# Fitting an antibody to a cysteine methyltransferase

The target is a bacterial cysteine methyltransferase, or possibly one domain of it. Its binding site combines a helical face with neighbouring loops.

Target sequence: MISDLKGLHEKIYETVKQIPFGKVASYGQIANIVGCTPRMVGFALASLKNNKVPWHRVINSKGTISLKEFEAMETQRLFLEREGVEFNKNGKVDFKKFGWNGDS

Starting antibody Fv: VH: EVQLVQSGAEVKKPGESLKISCKGSGYISVPDYDGWVRQMPGKGLEWMGIIWPMYLVPRYSPSFQGQVTISADKSITTAYLQWSSLKASDTAMYYCARTQPIGYRLIVNLWGQGTLVTVSS VL: DIVMTQTPLSSPVTLGQPASISCRSSQSLLYGRRRNLLSWLQQRPGQPPRLLIYEASNRFSGVPDRFSGSGAGTDFTLKISRVEAEDVGVYYCMQDRQIIGTFGGGTKVEIK

Predicted starting complex, target first:
Amino acid sequence: MISDLKGLHEKIYETVKQIPFGKVASYGQIANIVGCTPRMVGFALASLKNNKVPWHRVINSKGTISLKEFEAMETQRLFLEREGVEFNKNGKVDFKKFGWNGDS
Amino acid sequence: EVQLVQSGAEVKKPGESLKISCKGSGYISVPDYDGWVRQMPGKGLEWMGIIWPMYLVPRYSPSFQGQVTISADKSITTAYLQWSSLKASDTAMYYCARTQPIGYRLIVNLWGQGTLVTVSS
Amino acid sequence: DIVMTQTPLSSPVTLGQPASISCRSSQSLLYGRRRNLLSWLQQRPGQPPRLLIYEASNRFSGVPDRFSGSGAGTDFTLKISRVEAEDVGVYYCMQDRQIIGTFGGGTKVEIK
């Protein structure tokens, strides 16, 4: 039970680590690669104890930041903007330009 | 406790190459970066550039673009500043700096002790 | 690039008296609704810089409460309520609103 959940989280973290600098992936994209649900991806990223995983590169399928806490959302956006990722007026990222192609 | 330790002082002649280093105990988060700051004798501080060591992506201030190379080796938590051909005007103190997370913020908080580079003919 | 202008260049201060340092940026340092991406650094003689204040008004851990930062947008102030001998040095504002930050020209605080 505990080792199964830890194993799932490690697979999610290793997949997220593969997202390149300046690119983003959706929770659903990560879930599809790992063989789990988008909610499981979100929970694993929320469970991180350190910042060794580029969680800031994971956004929702609409191209927006899912974090509800105002300052946390601004921090994720700032990290992405410093990597060269652009947000439009509606706070959306264009997956055609900035999406990661690592679904294989 | 995280500390940054820079390589020792250098005395060089114009035209020589040089690579100086900045080693810390570890990177805390993926968006953390190392940066290099020049302080010419009796002058203020100026950013030369930064590097995200987890992805080896450097960025340079315009006046230093093409003048120096910033690199890193994350396996030994070390950043580098390198000149292919030193000029007398490169005589300065060089500091490295590193970000640390403070809550959800990423703040330039760690500083090396400095490396004095003297370039004279 | 965002230009950072500090005043005064030099601030001789009687021990125990206040000091005030101004920093003006050529562009707003505001990010989002209320975060101003400006830091204040202290460089004591012969030492590297150290962080005093981050995001305009947040005192870094271990920094004495006689140091305070204020301001928003393009105008920022560092205050030392009562200058002590250990406060001698050069003070810099620094913006990181851009990918590569810039420093102000520095303000030398010295005891007269």
């Amino acid at each position: 039970m505990i080792s199964d959940l830890k194993g799932l989280h490690e697979k999610i973290y290793e997949t997220v680590k593969q997202i390149p600098f300046g690119k983003v992936a959706s929770y659903g994209q990560i879930a599809n690669i790992v063989g789990c649900t988008p909610r499981m991806v979100g929970f694993a990223l929320a469970s991180l104890k350190n910042n060794k995983v580029p969680w800031h590169r994971v956004i929702n399928s609409k191209g927006t930041i899912s974090l509800k806490e105002f300052e946390a959302m601004e921090t994720q956006r700032l990290f992405l903007e410093r990597e060269g990722v652009e947000f439009n007026k509606n706070g959306k990222v264009d997956f055609k330009k900035f999406g990661w192609n690592g679904d294989s | 406790e995280v500390q940054l330790v820079q390589s020792g002082a250098e005395v060089k002649k114009p035209g020589e190459s040089l690579k100086i280093s900045c080693k810390g105990s570890g990177y805390i988060s993926v968006p953390d970066y190392d940066g290099w700051v020049r302080q010419m004798p009796g002058k203020g501080l100026e950013w030369m550039g930064i590097i995200w060591p987890m992805y080896l992506v450097p960025r340079y201030s315009p006046s230093f673009q093409g003048q120096v190379t910033i690199s890193a080796d994350k396996s030994i938590t070390t950043a580098y500043l390198q000149w292919s051909s030193l000029k007398a005007s490169d005589t300065a103190m060089y500091y490295c700096a590193r970000t640390q997370p403070i809550g959800y913020r990423l703040i330039v908080n760690l500083w090396g002790q400095g490396t004095l580079v003297t370039v004279s003919s | 690039d965002i230009v950072m202008t500090q005043t005064p260049l030099s601030s001789p201060v009687t021990l125990g008296q206040p000091a005030s340092i101004s920093c003006r940026s050529s562009q707003s340092l505001l990010y989002g609704r209320r975060r101003n991406l400006l830091s204040w650094l202290q460089q004591r003689p012969g030492q590297p810089p150290r962080l005093l204040i981050y995001e305009a008004s947040n005192r870094f851990s271990g920094v004495p409460d006689r140091f305070s930062g204020s301001g928003a947008g393009t105008d920022f102030t560092l205050k030392i309520s009562r200058v002590e001998a250990e406060d001698v040095g050069v003070y810099y504002c620094m913006q990181d609103r851009q990918i590569i930050g810039t420093f102000g020209g520095g303000t030398k605080v010295e005891i007269k």

All structures and outcomes here reflect a computed view of the interface, not laboratory measurements. Numbering is sequential along each chain, and antibody residues are marked heavy or light. Each mutant is compared with its parent, the best design so far, and its edits carry forward only where stated.

## The loop edge and helical face

Do heavy S to K at position 29, heavy Y to K at 104 and light R to F at 33 enhance binding?

Result: No, they greatly reduce predicted binding. In the parent, heavy S29 touches target N51, heavy Y104 lies against target E71 and T75, and light R33 meets target F70 and E74. The mutant cannot be placed reliably, leaving the cause unclear.

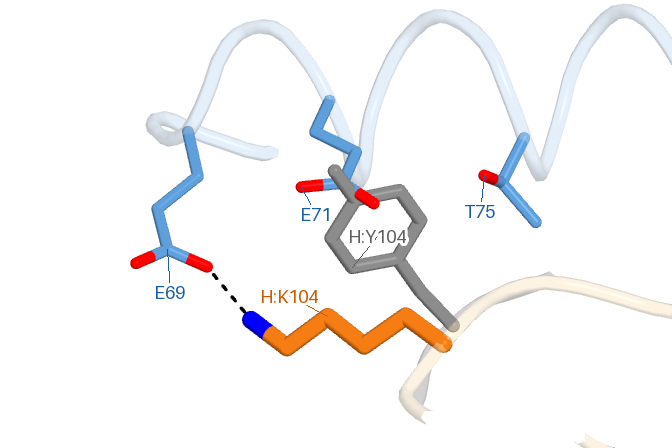
Heavy Y to K at position 104 near target E71 and T75, with the old side chain gray, the new orange and target residues blue. These views use one predicted model apiece and draw its polar contacts as dashes; the text goes by what most predictions agree on, which may be fewer bonds.

With heavy V to F at position 30, heavy R to Y at 105 and light R to K at 34, does the antibody bind more tightly?

Result: No, predicted binding is essentially unchanged. Heavy F30 keeps the backbone hydrogen bond to target N51 and trades target K52 for H56. Heavy 105 loses its salt bridge to target E71, which may be dispensable or compensated. Light 34 makes no lasting contact either way.

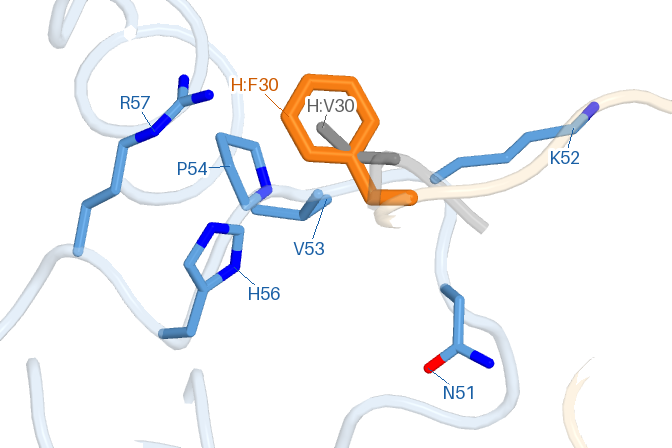
Heavy V to F at position 30, with target N51, K52, P54 and H56.

True or false: light L to K at position 37 leaves binding about equal?

Result: False; modelled binding is far worse. Light L37 rests against target L78, whereas the mutant has no dependable placement. A charge probably suits this hydrophobic spot poorly.

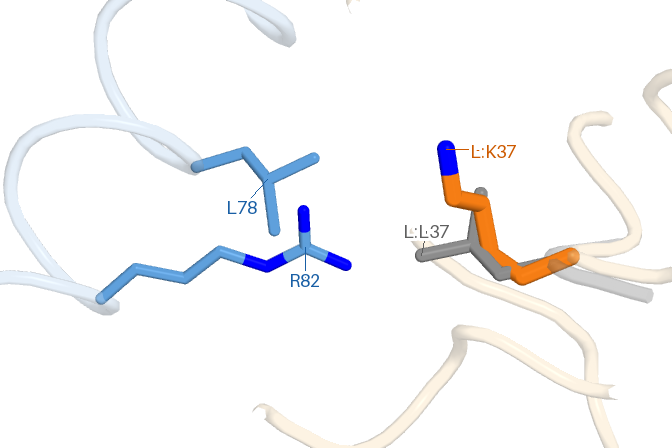
Light L to K at position 37, with target L78 and R82.

## Around the target's aromatic residues

Does a mutant with heavy W to Y at position 52, heavy Y to E at 55 and light L to F at 37 at least equal the parent?

Result: Yes, it is predicted to match it. Heavy Y52 keeps target F21 but loses R82, and light D96 loses its salt bridge to that arginine. Heavy E55 turns a hydrogen bond with target R57 into a salt bridge, perhaps compensating. Light F37, still hydrophobic, retains target L78.

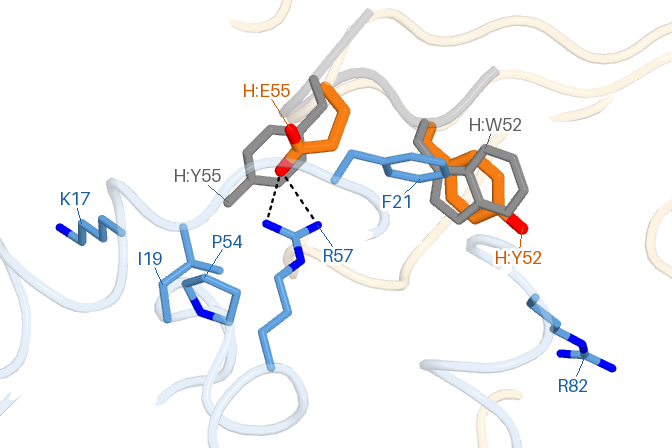
Heavy Y to E at position 55 and W to Y at 52, with target F21, R57 and R82.

Does heavy I to V at position 107 enhance binding?

Result: No, computed binding is unaltered. Neither side chain steadily touches the target.

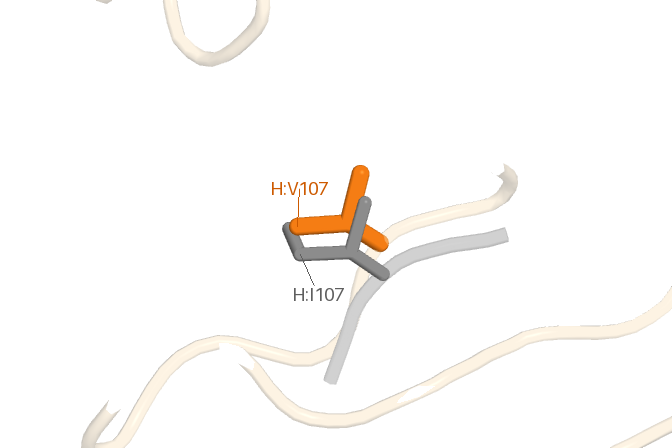
Heavy I to V at position 107, with no target residue close enough to draw.

Do heavy Y to R at position 27, heavy Y to W at 55 and light Y to R at 31 tighten binding?

Result: No; predicted binding is far weaker. The parent's light Y31 lies along target E74, L78 and E81, hydrogen bonding to E81 and the L78 backbone. Heavy Y55 engages target F21 and R57, while heavy Y27 only grazes target K52. Losing a well-seated tyrosine may matter, but no trustworthy complex emerges to show this.

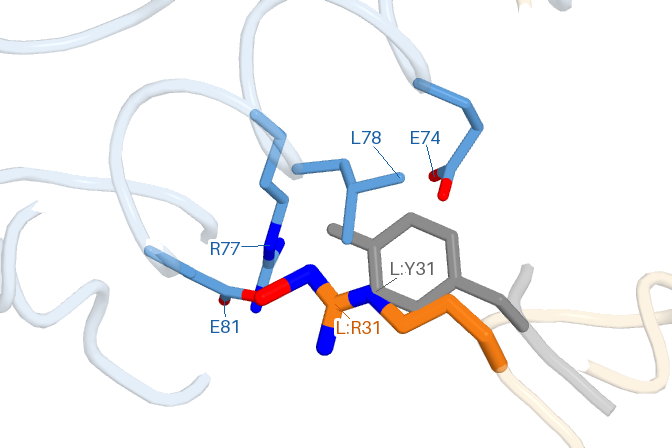
Light Y to R at position 31, with target E74, L78 and E81.

True or false: with heavy P to V at position 31, mutant and parent bind about equally?

Result: False; the mutant is predicted to bind far better and becomes the parent. Valine keeps the contact with target F79 and adds H56. Its branched side chain may fill this space better, and removing proline may relax the loop.

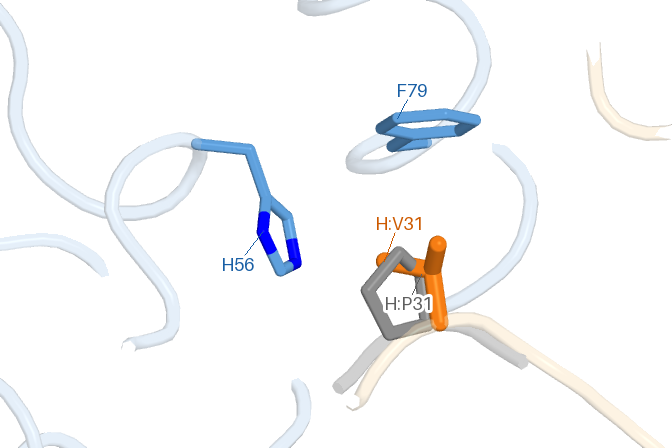
Heavy P to V at position 31, with target H56 and F79.

Is binding at least as good with heavy S to T at position 29, heavy W to E at 52 and light G to H at 32?

Result: No, the prediction falls far short. In the parent, heavy W52 spans target F21 and R82, heavy S29 meets target N51, and light G32 brushes target E74. Exchanging a broad ring for a charge could be costly, but the mutant's placement is uncertain and no edit is isolated.

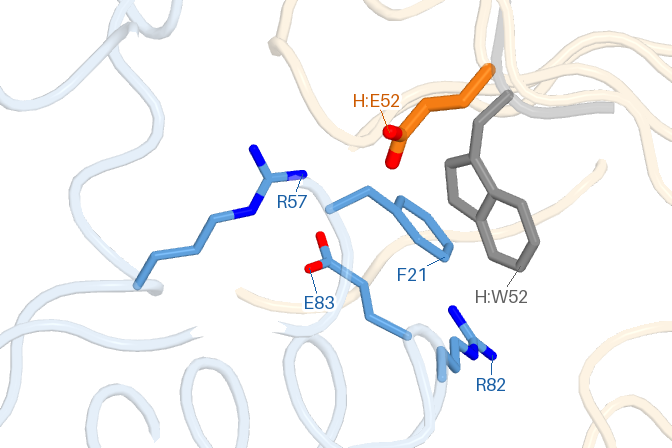
Heavy W to E at position 52, with target F21 and R82.

Does heavy Y to D at position 55 strengthen binding?

Result: No, modelled binding stays about the same. Aspartate still touches target F21, and its salt bridge to target R57 apparently substitutes for tyrosine's packing and hydrogen bond.

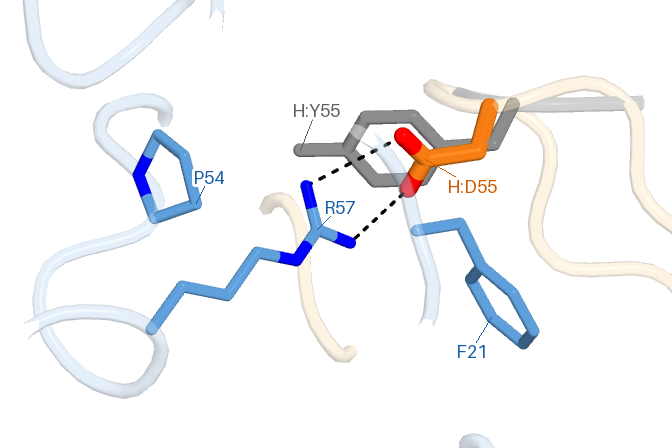
Heavy Y to D at position 55, with target F21 and R57.

Does heavy L to E at position 106 give tighter binding?

Result: No; predicted binding is weaker. Both residues contact target F79, but a carboxylate is probably a poorer partner for that nonpolar ring.

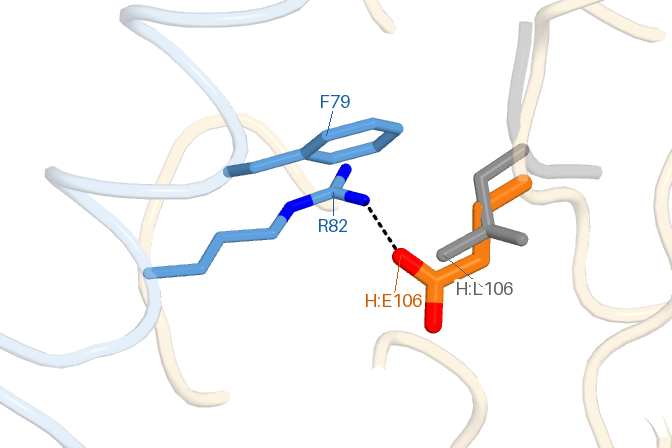
Heavy L to E at position 106, with target F79 and R82.

True or false: heavy Y to D at position 55, heavy P to V at 101 and light I to P at 100 leave binding about equal?

Result: False; computed binding improves, and all three edits carry forward. Heavy D55 pairs with target R57, heavy V101 newly reaches target F79, and light 100 still lacks a steady contact. Target R82 gains packing from heavy L106 and a hydrogen bond to its backbone from heavy R59. The aspartate alone is neutral, suggesting that the gain needs one or both other edits.

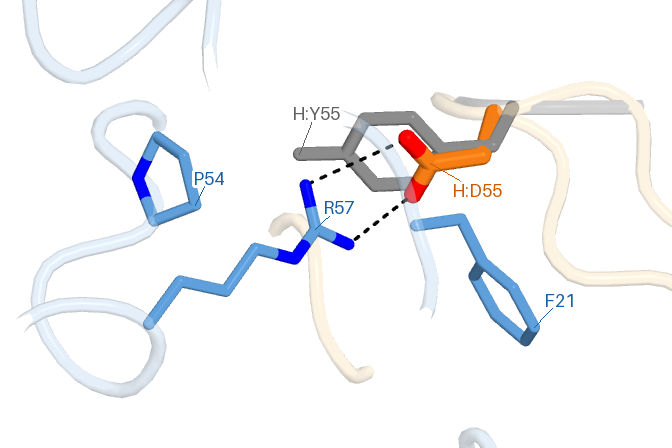
Heavy Y to D at position 55, with target F21, P54 and R57.

Does a mutant with heavy V to F at position 31, heavy W to L at 52 and heavy R to Q at 59 measure up to the parent?

Result: No, it falls far short in predicted binding. Heavy F31 adds target N51 and W55, but heavy L52 loses target R82, and heavy Q59 lacks the hydrogen bond to that residue's backbone. Those losses, or crowding by phenylalanine, may outweigh the additions.

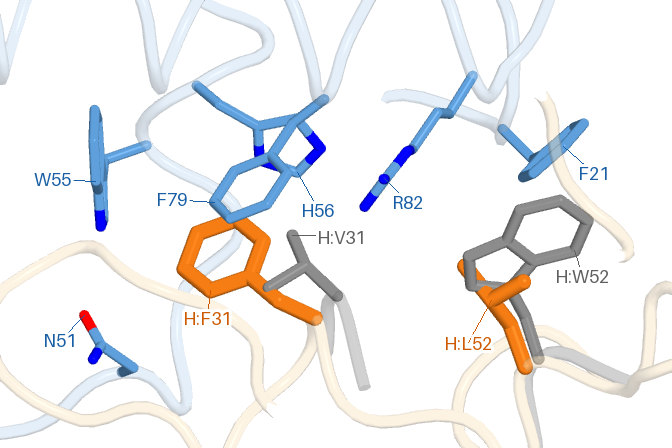
Heavy V to F at position 31 and W to L at 52, with target F21, H56, F79 and R82.

## Both flanks of the site

Do heavy W to Y at position 52, heavy D to W at 55 and light R to Y at 35 enhance binding?

Result: No, they reduce predicted binding. Heavy Y52 loses target R82. Packing replaces both heavy 55's salt bridge to target R57 and light 35's hydrogen bond to target T75. Heavy V31 also loses target H56, and heavy V101 target F79, suggesting a shifted fit.

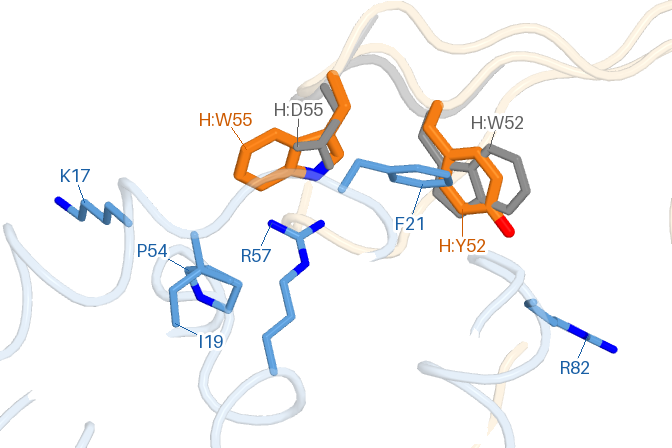
Heavy D to W at position 55 and W to Y at 52, with target F21, R57 and R82.

Is binding tighter with heavy Y to I at position 104, light L to F at 37 and light N to K at 58?

Result: No, modelled binding is essentially unchanged. Heavy I104 still touches target E71 and T75 but loses A72 and the backbone hydrogen bond. Light F37 keeps target L78, and light 58 remains unengaged. Heavy V101's contact and light D96's salt bridge also vanish, so the contacts do not readily explain the tie.

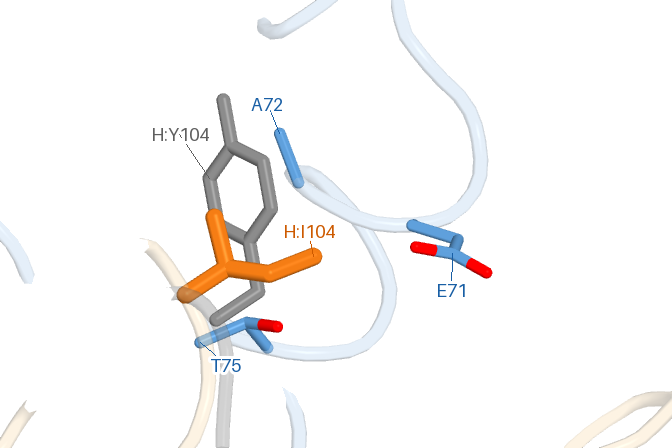
Heavy Y to I at position 104, with target E71, A72 and T75.

True or false: heavy W to Y at position 52, heavy D to E at 55 and heavy V to G at 101 make little difference?

Result: False; predicted binding is worse. Heavy Y52 loses target R82, heavy E55 forms no salt bridge here, and heavy G101 trades target F79 for a backbone hydrogen bond to target N51. Glycine may let the loop rearrange, though its effect is not isolated.

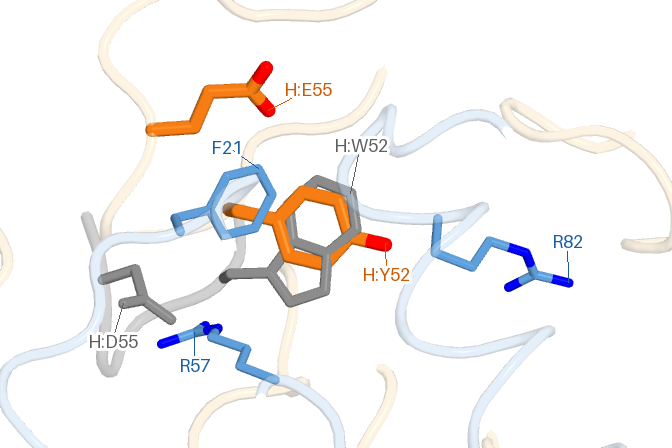
Heavy W to Y at position 52 and D to E at 55, with target F21, R57 and R82.

Does heavy D to V at position 55 at least preserve binding?

Result: No, computed binding falls short. Valine keeps target F21 but cannot supply the polar partner that target R57 appears to favor.

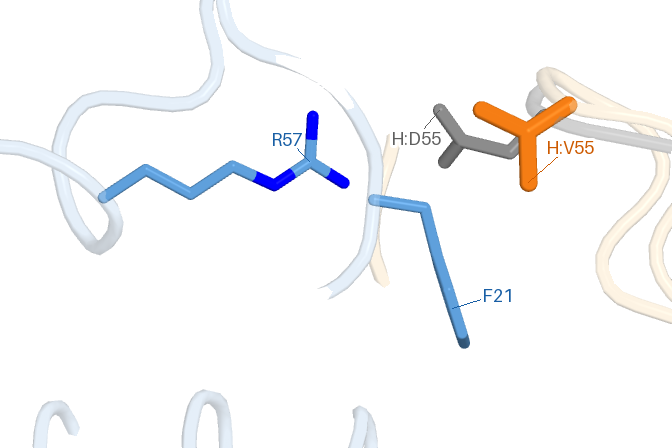
Heavy D to V at position 55, with target F21 and R57.

Do heavy Y to N at position 33, heavy Y to F at 104 and light R to K at 33 improve binding?

Result: No, predicted binding holds about level. Heavy 33 gives up only a glancing touch on target R82. Heavy F104 loses target E71 and A72 but keeps T75, and light K33 retains target F70 and E74. Both hydrogen bond through their backbones, which may explain the tolerance.

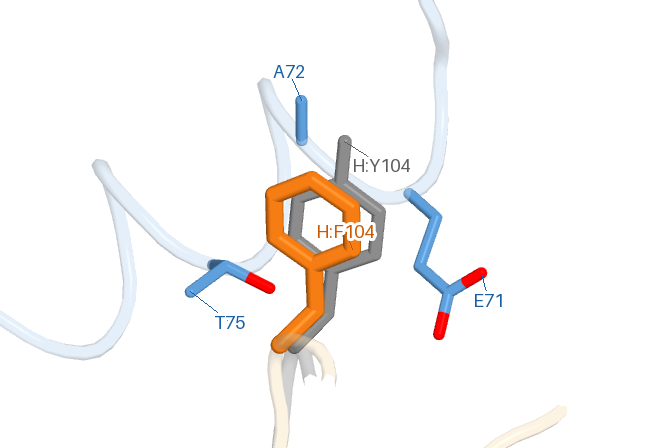
Heavy Y to F at position 104, with target E71, A72 and T75.

Do heavy R to D at position 59, light Y to D at 31 and light R to K at 35 tighten binding?

Result: No; expected binding is far weaker. The parent's residues hydrogen bond to target R82, L78, E81 and T75, and the mutant has no convincing docked arrangement. Light D31 might be repelled by target E74 and E81, but any of the edits could contribute.

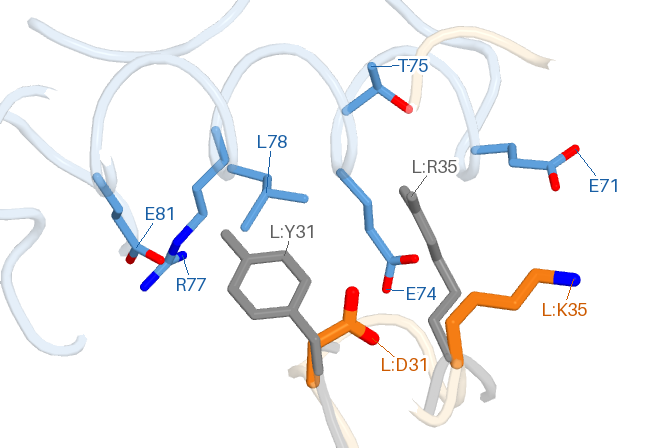
Light Y to D at position 31 and R to K at 35, laid onto the parent's pose beside target E74, T75, L78 and E81.

## What this surface favors

The best design carries heavy P to V at positions 31 and 101, heavy Y to D at 55 and light I to P at 100. It is predicted to bind far better than the start, with a confidently modelled interface.

Final antibody Fv: VH: EVQLVQSGAEVKKPGESLKISCKGSGYISVVDYDGWVRQMPGKGLEWMGIIWPMDLVPRYSPSFQGQVTISADKSITTAYLQWSSLKASDTAMYYCARTQVIGYRLIVNLWGQGTLVTVSS VL: DIVMTQTPLSSPVTLGQPASISCRSSQSLLYGRRRNLLSWLQQRPGQPPRLLIYEASNRFSGVPDRFSGSGAGTDFTLKISRVEAEDVGVYYCMQDRQIPGTFGGGTKVEIK

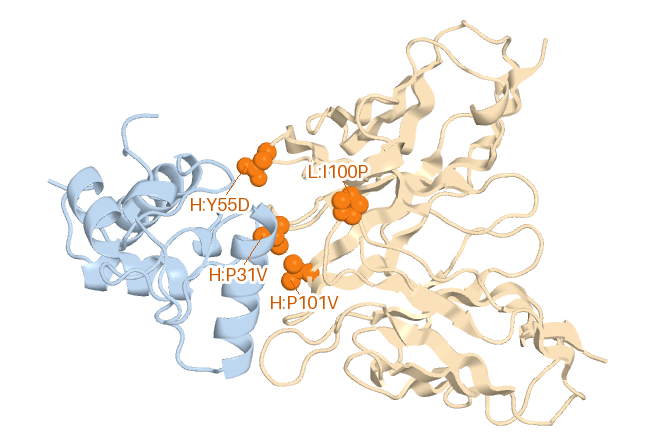
The final complex, with the target pale blue, the antibody pale orange and side chains that differ from the start as orange spheres.

The predictions favor a hydrophobic centre: valine at heavy 31 against target H56 and F79, leucine at heavy 106 against target F79, and leucine or phenylalanine at light 37 against target L78. Heavy 55 does best with a polar partner for target R57, such as aspartate or tyrosine.

Combined edits suggest, less firmly, keeping heavy W52 across target F21 and R82, heavy R59 at that arginine's backbone, and light Y31 along the helix. Heavy 104 accepts tyrosine, phenylalanine or isoleucine.

The predictions argue against placing charges beside target L78 or F79, leaving target R57 without a polar partner, and assuming that a larger side chain with more contacts fits better.